Client: How can a small helical binder cover a surface where oily side chains lie among charged ones? My target is a SigE family RNA polymerase sigma factor from Actinomycetes.

Target sequence: MDERDEEFTAFVAARSGALLRYAYLLTGDHASAEDLLQNTLVKVYLSWHKIADRGSVDAYTRTALTRTNISMWRKVGRRELTTETTPDRPYEDRHDIDERDGMWTLLHTLGARQRTALVLRFYEDLPEAEIAAVMGCSAGTVKSQISRGLANLRKAMPAQPQLERGRDVA

Starting binder, 75 residues: SAEEYLKRLDEYGDTGDEELKAEVKEYIKFYAPRFDEYMRKDEEGTLTEDELKAFASLQALFKFLEAMVRIAAQQ

This is the structural model for those sequences.
């Protein structure tokens, strides 16, 4: 095992849990978060020699997670412009949403653009201009996504106890 | 523990958005018993695979919601 492989393995062992949690914030669901992290770690491994300062590897990886996630939902197609709507859900002729499912519903109520903007603004504490650069949109669009995303999130937070009863979901 | 999150939220200064702080506190209080149960099970090694996923989600959500309040207080 060469030095790169040893260093990368140590990084993954130390940081994968926190990075997976960050991926949960970006994707809104566990399976997508695992896929996102796996895809991103391949990219980090291939670029390891370019990351000369090991003190920045964690920040580089979070940026890579964010950009990879954006690339993935843009690749799904032109539907990124409609992300302000809630995701489609099957009819719920049974309202018994598991409490674990209810927790996922909070993040999942946000469109991918709104969720990404909120994570970058509040979790990464980036200014709007930098978020715009990362997301490939105007600063005005970023401001709109944050404002709308925050409003949707605040609307959903008080409703979560009610969602445990299955009545207020969709 | 969930109580640690609630204590930190109270220690942040005037946020300029006290409604946000109150909403976050109520969300955390609602899920606090479940969060603390998951913490106990994690220490005991008795979490199921589904519970591990749920616990990871609550940890991420609590940290994210706290960050929203913290950044508001810094403004």
């Amino acid at each position: 095992m060469d030095e790169r492989d040893e260093e990368f393995t140590a990084f993954v062992a130390a940081r994968s849990g926190a990075l997976l949690r960050y991926a949960y914030l970006l994707t809104g669901d566990h399976a997508s978060a695992e896929d996102l992290l796996q895809n991103t770690l391949v990219k980090v491994y291939l670029s390891w020699h370019k990351i000369a300062d090991r003190g920045s590897v964690d920040a580089y990886t979070r940026t890579a997670l964010t950009r990879t996630n954006i690339s993935m939902w843009r690749k799904v197609g032109r539907r990124e412009l409609t992300t302000e709507t809630t995701p489609d859900r099957p009819y719920e002729d049974r309202h018994d949403i598991d409490e674990r499912d209810g927790m996922w519903t909070l993040l999942h109520t946000l469109g991918a653009r709104q969720r990404t903007a909120l994570v970058l603004r509040f979790y990464e504490d980036l200014p709007e201009a930098e978020i715009a650069a990362v997301m490939g949109c105007s600063a005005g669009t970023v401001k709109s996504q944050i404002s709308r995303g925050l409003a949707n999130l605040r609307k959903a937070m008080p409703a979560q106890p009610q969602l445990e009863r299955g009545r207020d979901v969709a | 523990s969930a109580e640690e999150y609630l204590k930190r939220l109270d220690e942040y200064g005037d946020t300029g958005d006290e409604e946000l702080k109150a909403e976050v506190k109520e969300y955390i209080k609602f899920y606090a018993p479940r969060f603390d149960e998951y913490m106990r099970k994690d220490e005991e090694g008795t979490l199921t695979e589904d519970e591990l996923k749920a616990f990871a989600s609550l940890q991420a959500l609590f940290k994210f919601l706290e960050a929203m309040v913290r950044i508001a207080a810094q403004q």

Consultant: It has to shield the oily groups from water while leaving the charges paired or solvated. All the structures and binding effects here are computed, with none measured in a laboratory.

Client: Tell me whether F64I, in the binder's third helix, leaves predicted binding better or worse than at the start.

Consultant: Far better, and this mutant becomes the best design so far. Phenylalanine touches the target's L25, L118, V119, F122, Y123 and L153, while isoleucine keeps only L118 and F122. The binder also shifts, bringing its E49 against target H30 and its L52 against target R21, so the gain may come from the new seating.

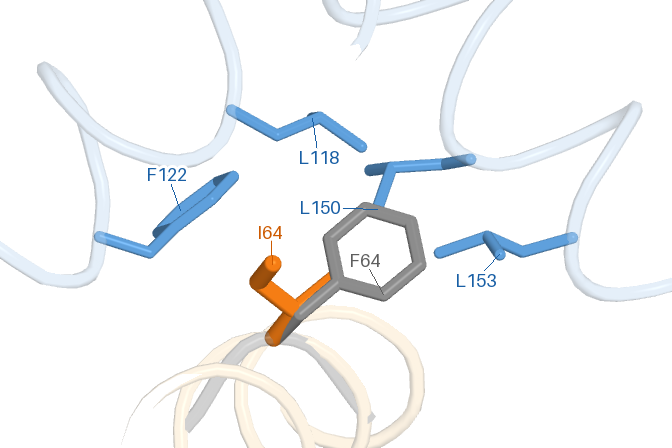
F64I beside target L118 and F122, with the old binder laid onto the new pose, the old side chain gray, the new one orange and target residues blue. In every panel, a dashed line is a polar contact in that particular model; only those that persist from model to model count as bonds in the text.

Client: Choose one label for the predicted effect of E26D: beneficial, detrimental or neutral.

Consultant: Neutral, so it is not kept. Neither acid makes lasting contact with the target from this spot on the second helix, although binder L61 picks up target M103.

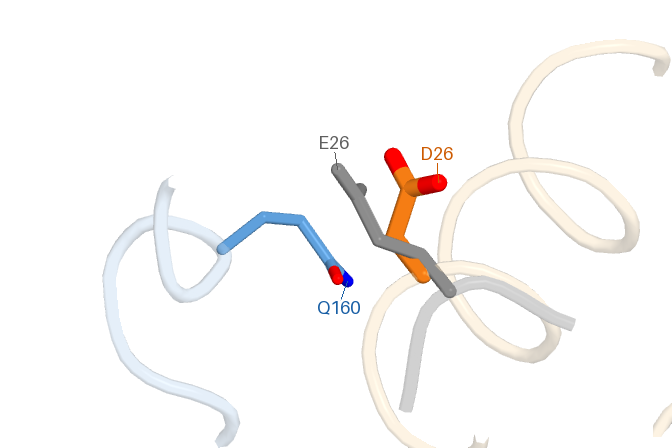
E26D with target Q160.

Client: Is the mutant with Y27M and K63M a weaker or stronger partner in the predictions?

Consultant: Weaker, it appears, and both changes are dropped. Methionine at 27 keeps the tyrosine's contacts with target L106 and M157, trading Q160 for M103 and P161. Binder position 63 stays against target Y123, and the pose moves. Neither change can be blamed alone.

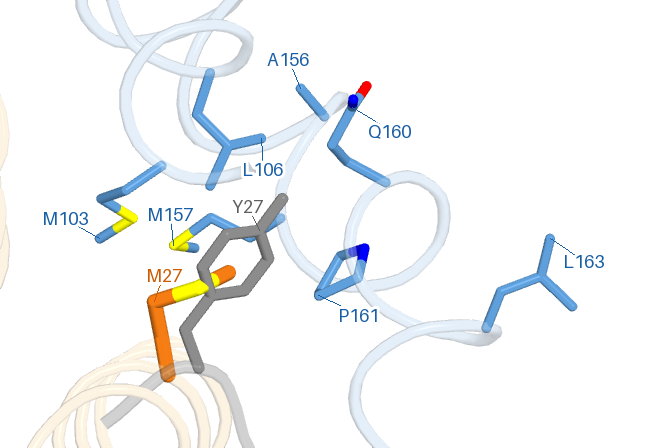
Y27M among target M103, L106, M157, Q160 and P161.

Client: Does K63Y make the modelled association less stable?

Consultant: Yes, far less stable, so lysine stays. Both side chains rest on target Y123. Elsewhere, binder V24 gains target M157, and binder E49 is no longer near the like charge of target E34. These contacts do not explain the loss.

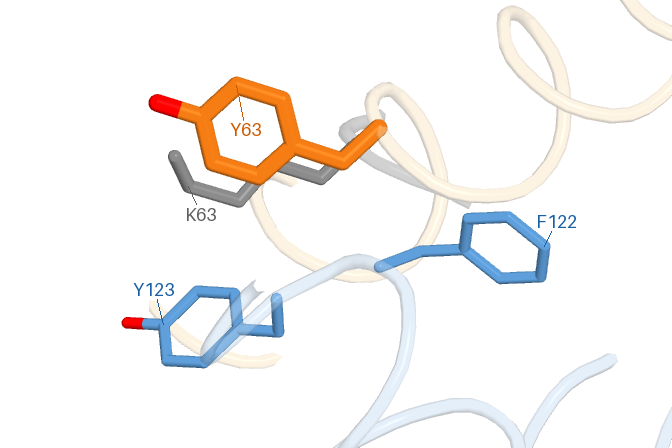
K63Y beside target F122 and Y123.

Client: I'd like your opinion on whether D50H, K53F and I64F together push predicted affinity up or down.

Consultant: Up, and all three are carried forward. Phenylalanine at 53 keeps the lysine's contacts with target Y24 and H30 and adds target L20. The restored F64 reaches target L107, V119 and L153 as well as L118 and F122. Position 50 only grazes the target before and after, and binder R34 gains a salt bridge to target D101. Covering more oily surface plausibly helps, but no single change can take the credit.

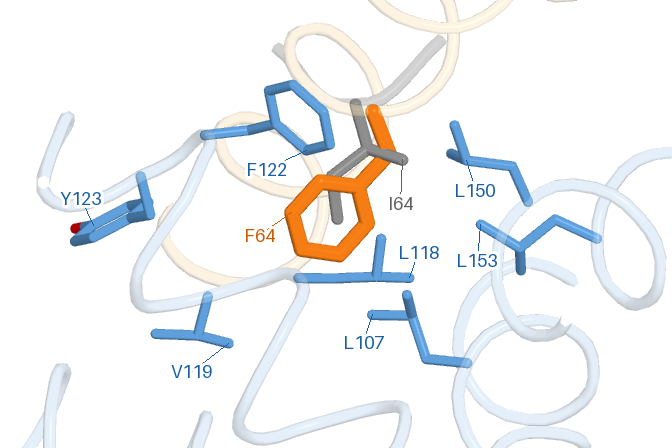
I64F among target L107, L118, V119, F122 and L153.

Client: With E23D and F53T, is binding expected to be better or worse than in the best design so far?

Consultant: Far worse, so neither is kept. The shorter acid at 23, on the second helix, loses the salt bridge to target R154. Threonine at 53 holds target H30 but gives up L20 and Y24. Binder R34 also loses its bridge, and any of these losses could contribute.

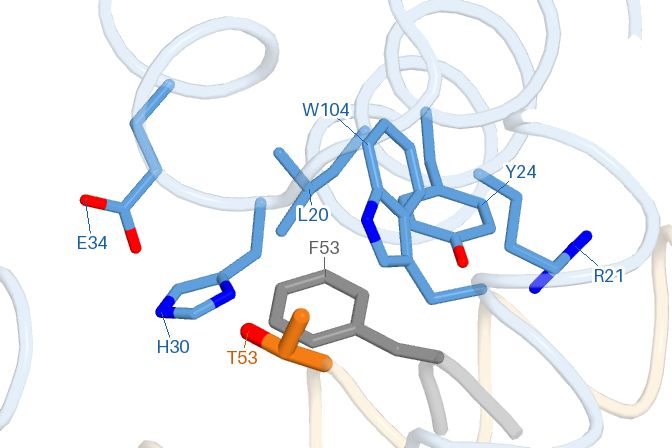
F53T near target L20, Y24 and H30.

Client: Which label fits the prediction for F53N, F55I and A67Q: beneficial, detrimental or neutral?

Consultant: Strongly detrimental, and the mutant is set aside. Asparagine at 53 retains only target Y24, and binder R34 again loses its bridge. Position 55 still just brushes target R21, and 67 still meets target F122. I suspect the missing ring at 53, though a polar glutamine against F122 could also be costly.

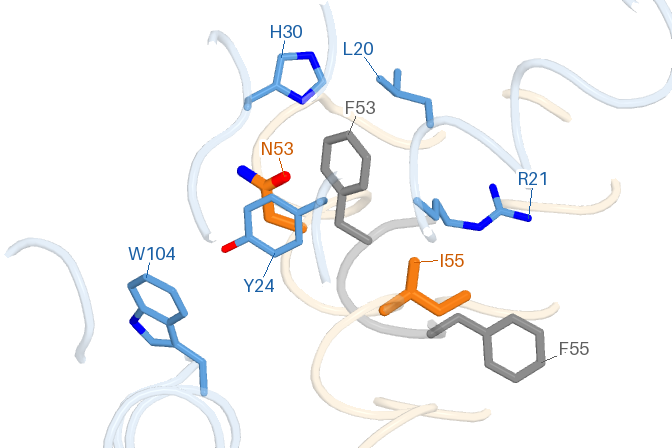
F53N and F55I with target L20, R21, Y24 and H30.

Client: Do Y31G and E49D make a weaker or stronger predicted partner?

Consultant: Apparently neither, so the best design so far stands. Glycine loses the tyrosine's packing and its hydrogen bonds to the backbone of target G102 and M103. Aspartate at 49 loses a hydrogen bond to target H30 but escapes the like charge of E34. New contacts, including a hydrogen bond from binder Y27 to the backbone of target P158, may compensate. Binder R34's bridge goes here too, suggesting it is dispensable.

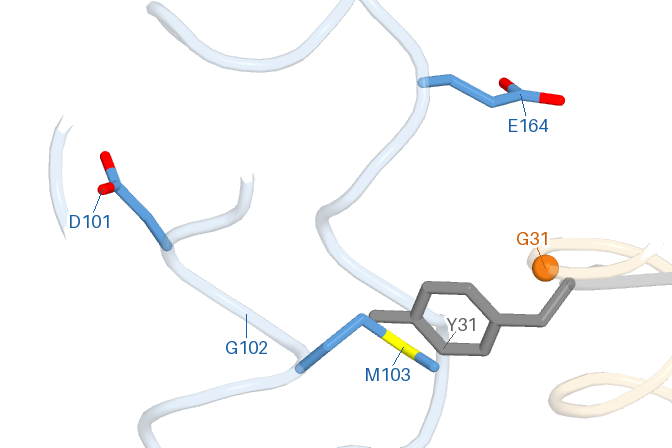
Y31G beside target G102 and M103.

Client: Is E23L predicted to make the association less stable?

Consultant: No, stability is about the same, and glutamate stays. Leucine gives up the salt bridge to target R154 and lies against M157 and A159 instead. Nonpolar contact may make up for the lost charge pair.

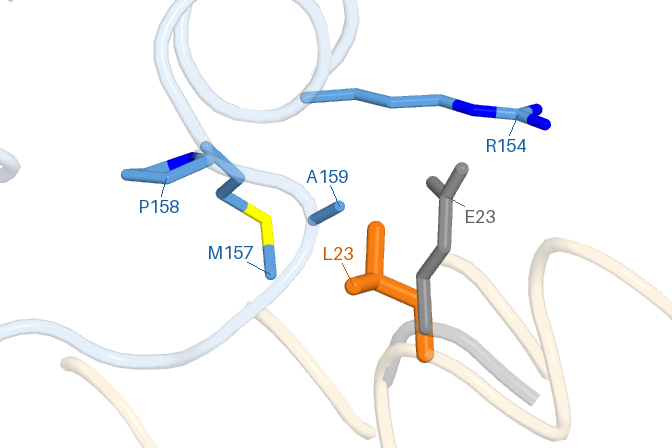
E23L with target R154, M157 and A159.

Client: In your view, do D42W and L61W push computed affinity up or down?

Consultant: Far down, and both are discarded. Tryptophan at 42 replaces a salt bridge to target R21 with packing against G17, A18 and R21. At 61, it keeps target M103 and L106 and reaches L153 and M157, but loses L107. Binder F64 also loses target L107, and binder A60 loses target L25, so the added bulk may disturb the neighbouring fit.

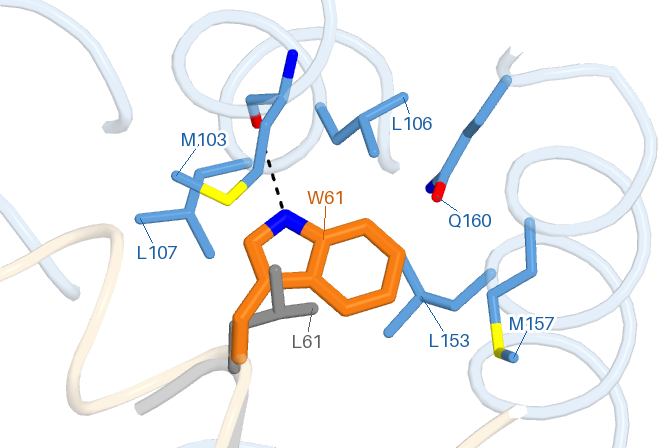
L61W among target M103, L106, L107, L153 and M157.

Client: Tell me whether Y27L, H50E and F53L leave modelled binding better or worse.

Consultant: Far worse, so none is adopted. Leucine at 27 keeps target M157 but loses L106, position 50 loses its faint contact, and binder I71 leaves target F122. Leucine at 53 touches target L20, Y24 and H30, as the ring does, and adds R21. If that change is responsible, shape or aromatic character presumably matters beyond simple contact.

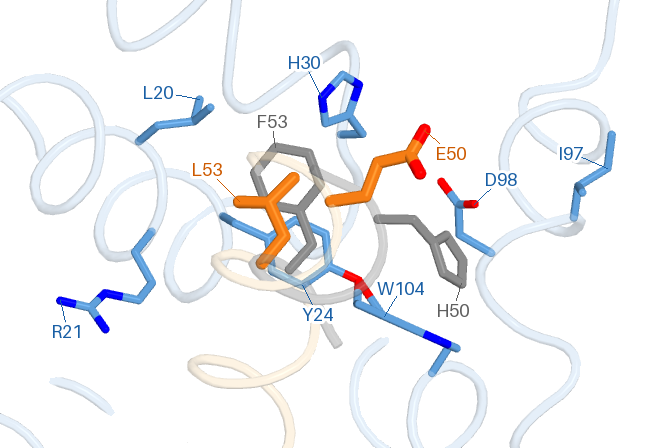
F53L and H50E with target L20, R21, Y24, H30 and I97.

Client: Are L52G and A56V together predicted to be beneficial, detrimental or neutral?

Consultant: Beneficial, making this the best design so far. On the third helix, valine keeps alanine's contacts with target R21 and L25 and extends to Y123, while glycine at 52 largely lets go of R21. Binder F53 now reaches that arginine, and binder H50 meets target E99. Valine may fill spare room, but its effect cannot be separated from the glycine's.

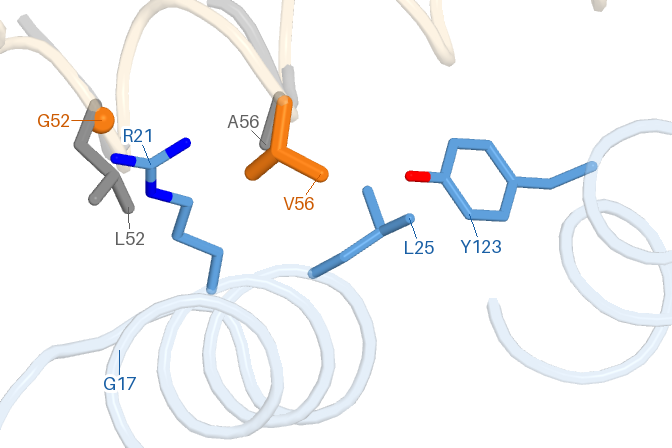
A56V and L52G near target R21, L25 and Y123.

Client: Should I expect a weaker or stronger partner from Y27L with S57K?

Consultant: Neither, by the prediction, so they are not kept. Leucine at 27 keeps target P161 and exchanges L106 for M157. Lysine at 57 adds target Y24 and L107 to serine's contact with W104. Binder H50 loses target E99 and binder M68 loses target L150, so gains and losses may cancel.

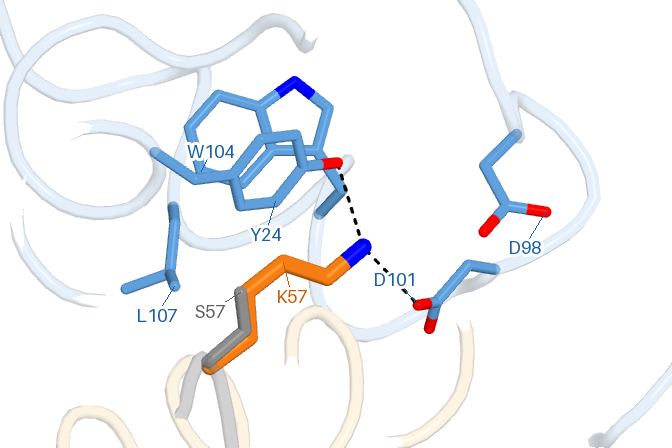
S57K beside target Y24, W104 and L107.

Client: Do D17E, Y31Q and E49S make the computed association less stable?

Consultant: No, it is about as stable, and the best design so far is unchanged. Either acid at loop position 17 pairs with target R154. Glutamine at 31 loses the backbone hydrogen bond to target M103, and serine at 49 leaves target L20, H30 and the repelling E34. Again, binder positions 31 and 49 seem tolerant when changed together.

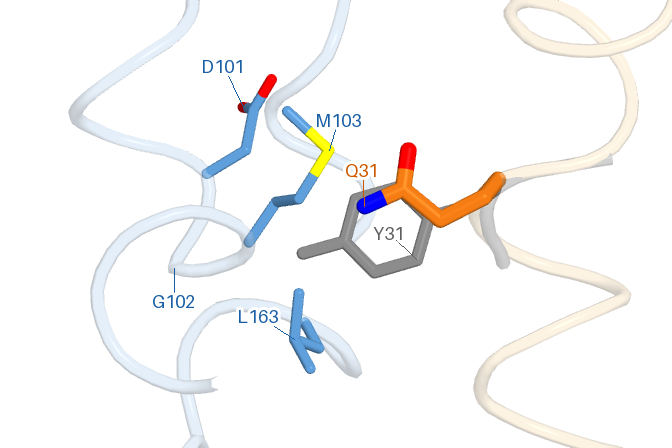
Y31Q near target D101 and M103.

Client: What is your opinion of E23K, H50E and V56I: does predicted affinity go up or down?

Consultant: Neither direction, it seems, so they are left out. Lysine at 23 trades the bridge to target R154 for hydrogen bonds to the backbone of M157 and P158. Glutamate at 50 loses histidine's hydrogen bond to target D96, while isoleucine at 56 adds target Y22 to valine's contacts. These exchanges may balance.

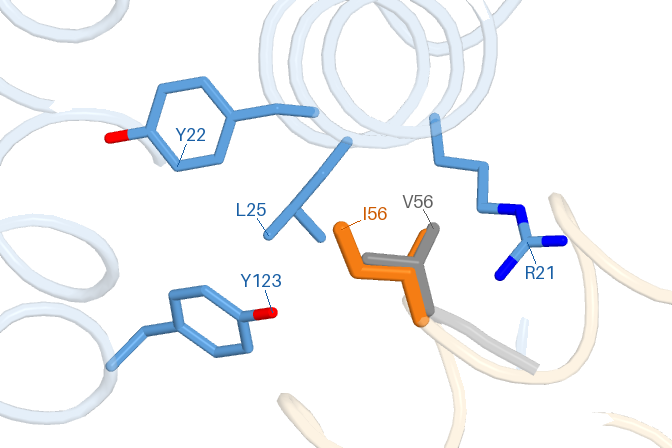
V56I among target R21, Y22, L25 and Y123.

Client: Which design is best overall?

Consultant: The one differing from the start by D50H, L52G, K53F and A56V, with F64 restored. It is predicted to bind far better than the starting binder, and its interface is modelled with confidence.

Final sequence: SAEEYLKRLDEYGDTGDEELKAEVKEYIKFYAPRFDEYMRKDEEGTLTEHEGFAFVSLQALFKFLEAMVRIAAQQ

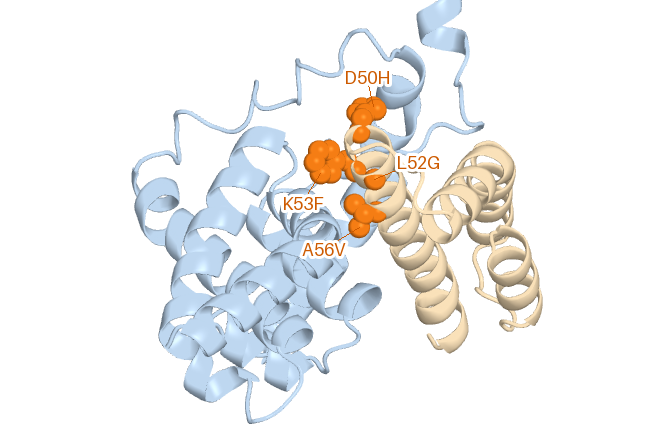
The whole final complex, with the target pale blue, the binder pale orange and side chains that differ from the start as orange spheres.

Client: What does this target want from a binder?

Consultant: The predictions favor a largely nonpolar face on the third helix. Binder L61 covers target M103, L106 and L107, while F64 and M68 cover the region around target L118, F122 and L153. Isoleucine also serves at 64, where it wins the only single-change comparison. They favor phenylalanine at 53, against target L20, Y24 and H30: every mutant replacing it fares far worse, though always with other changes present. At 56 they favor a branched nonpolar side chain, at least alongside G52.

Around that core, the favored design pairs binder D17 and E23 with target R154, and binder D42 with target R21. Binder positions 26, 31 and 49 appear forgiving, and 23 accepts leucine or lysine, which find other contacts. The predictions argue against tyrosine at 63, the methionine pair at 27 and 63, the tryptophan pair at 42 and 61, and smaller replacements for F53. Added contacts alone do not ensure better predicted binding.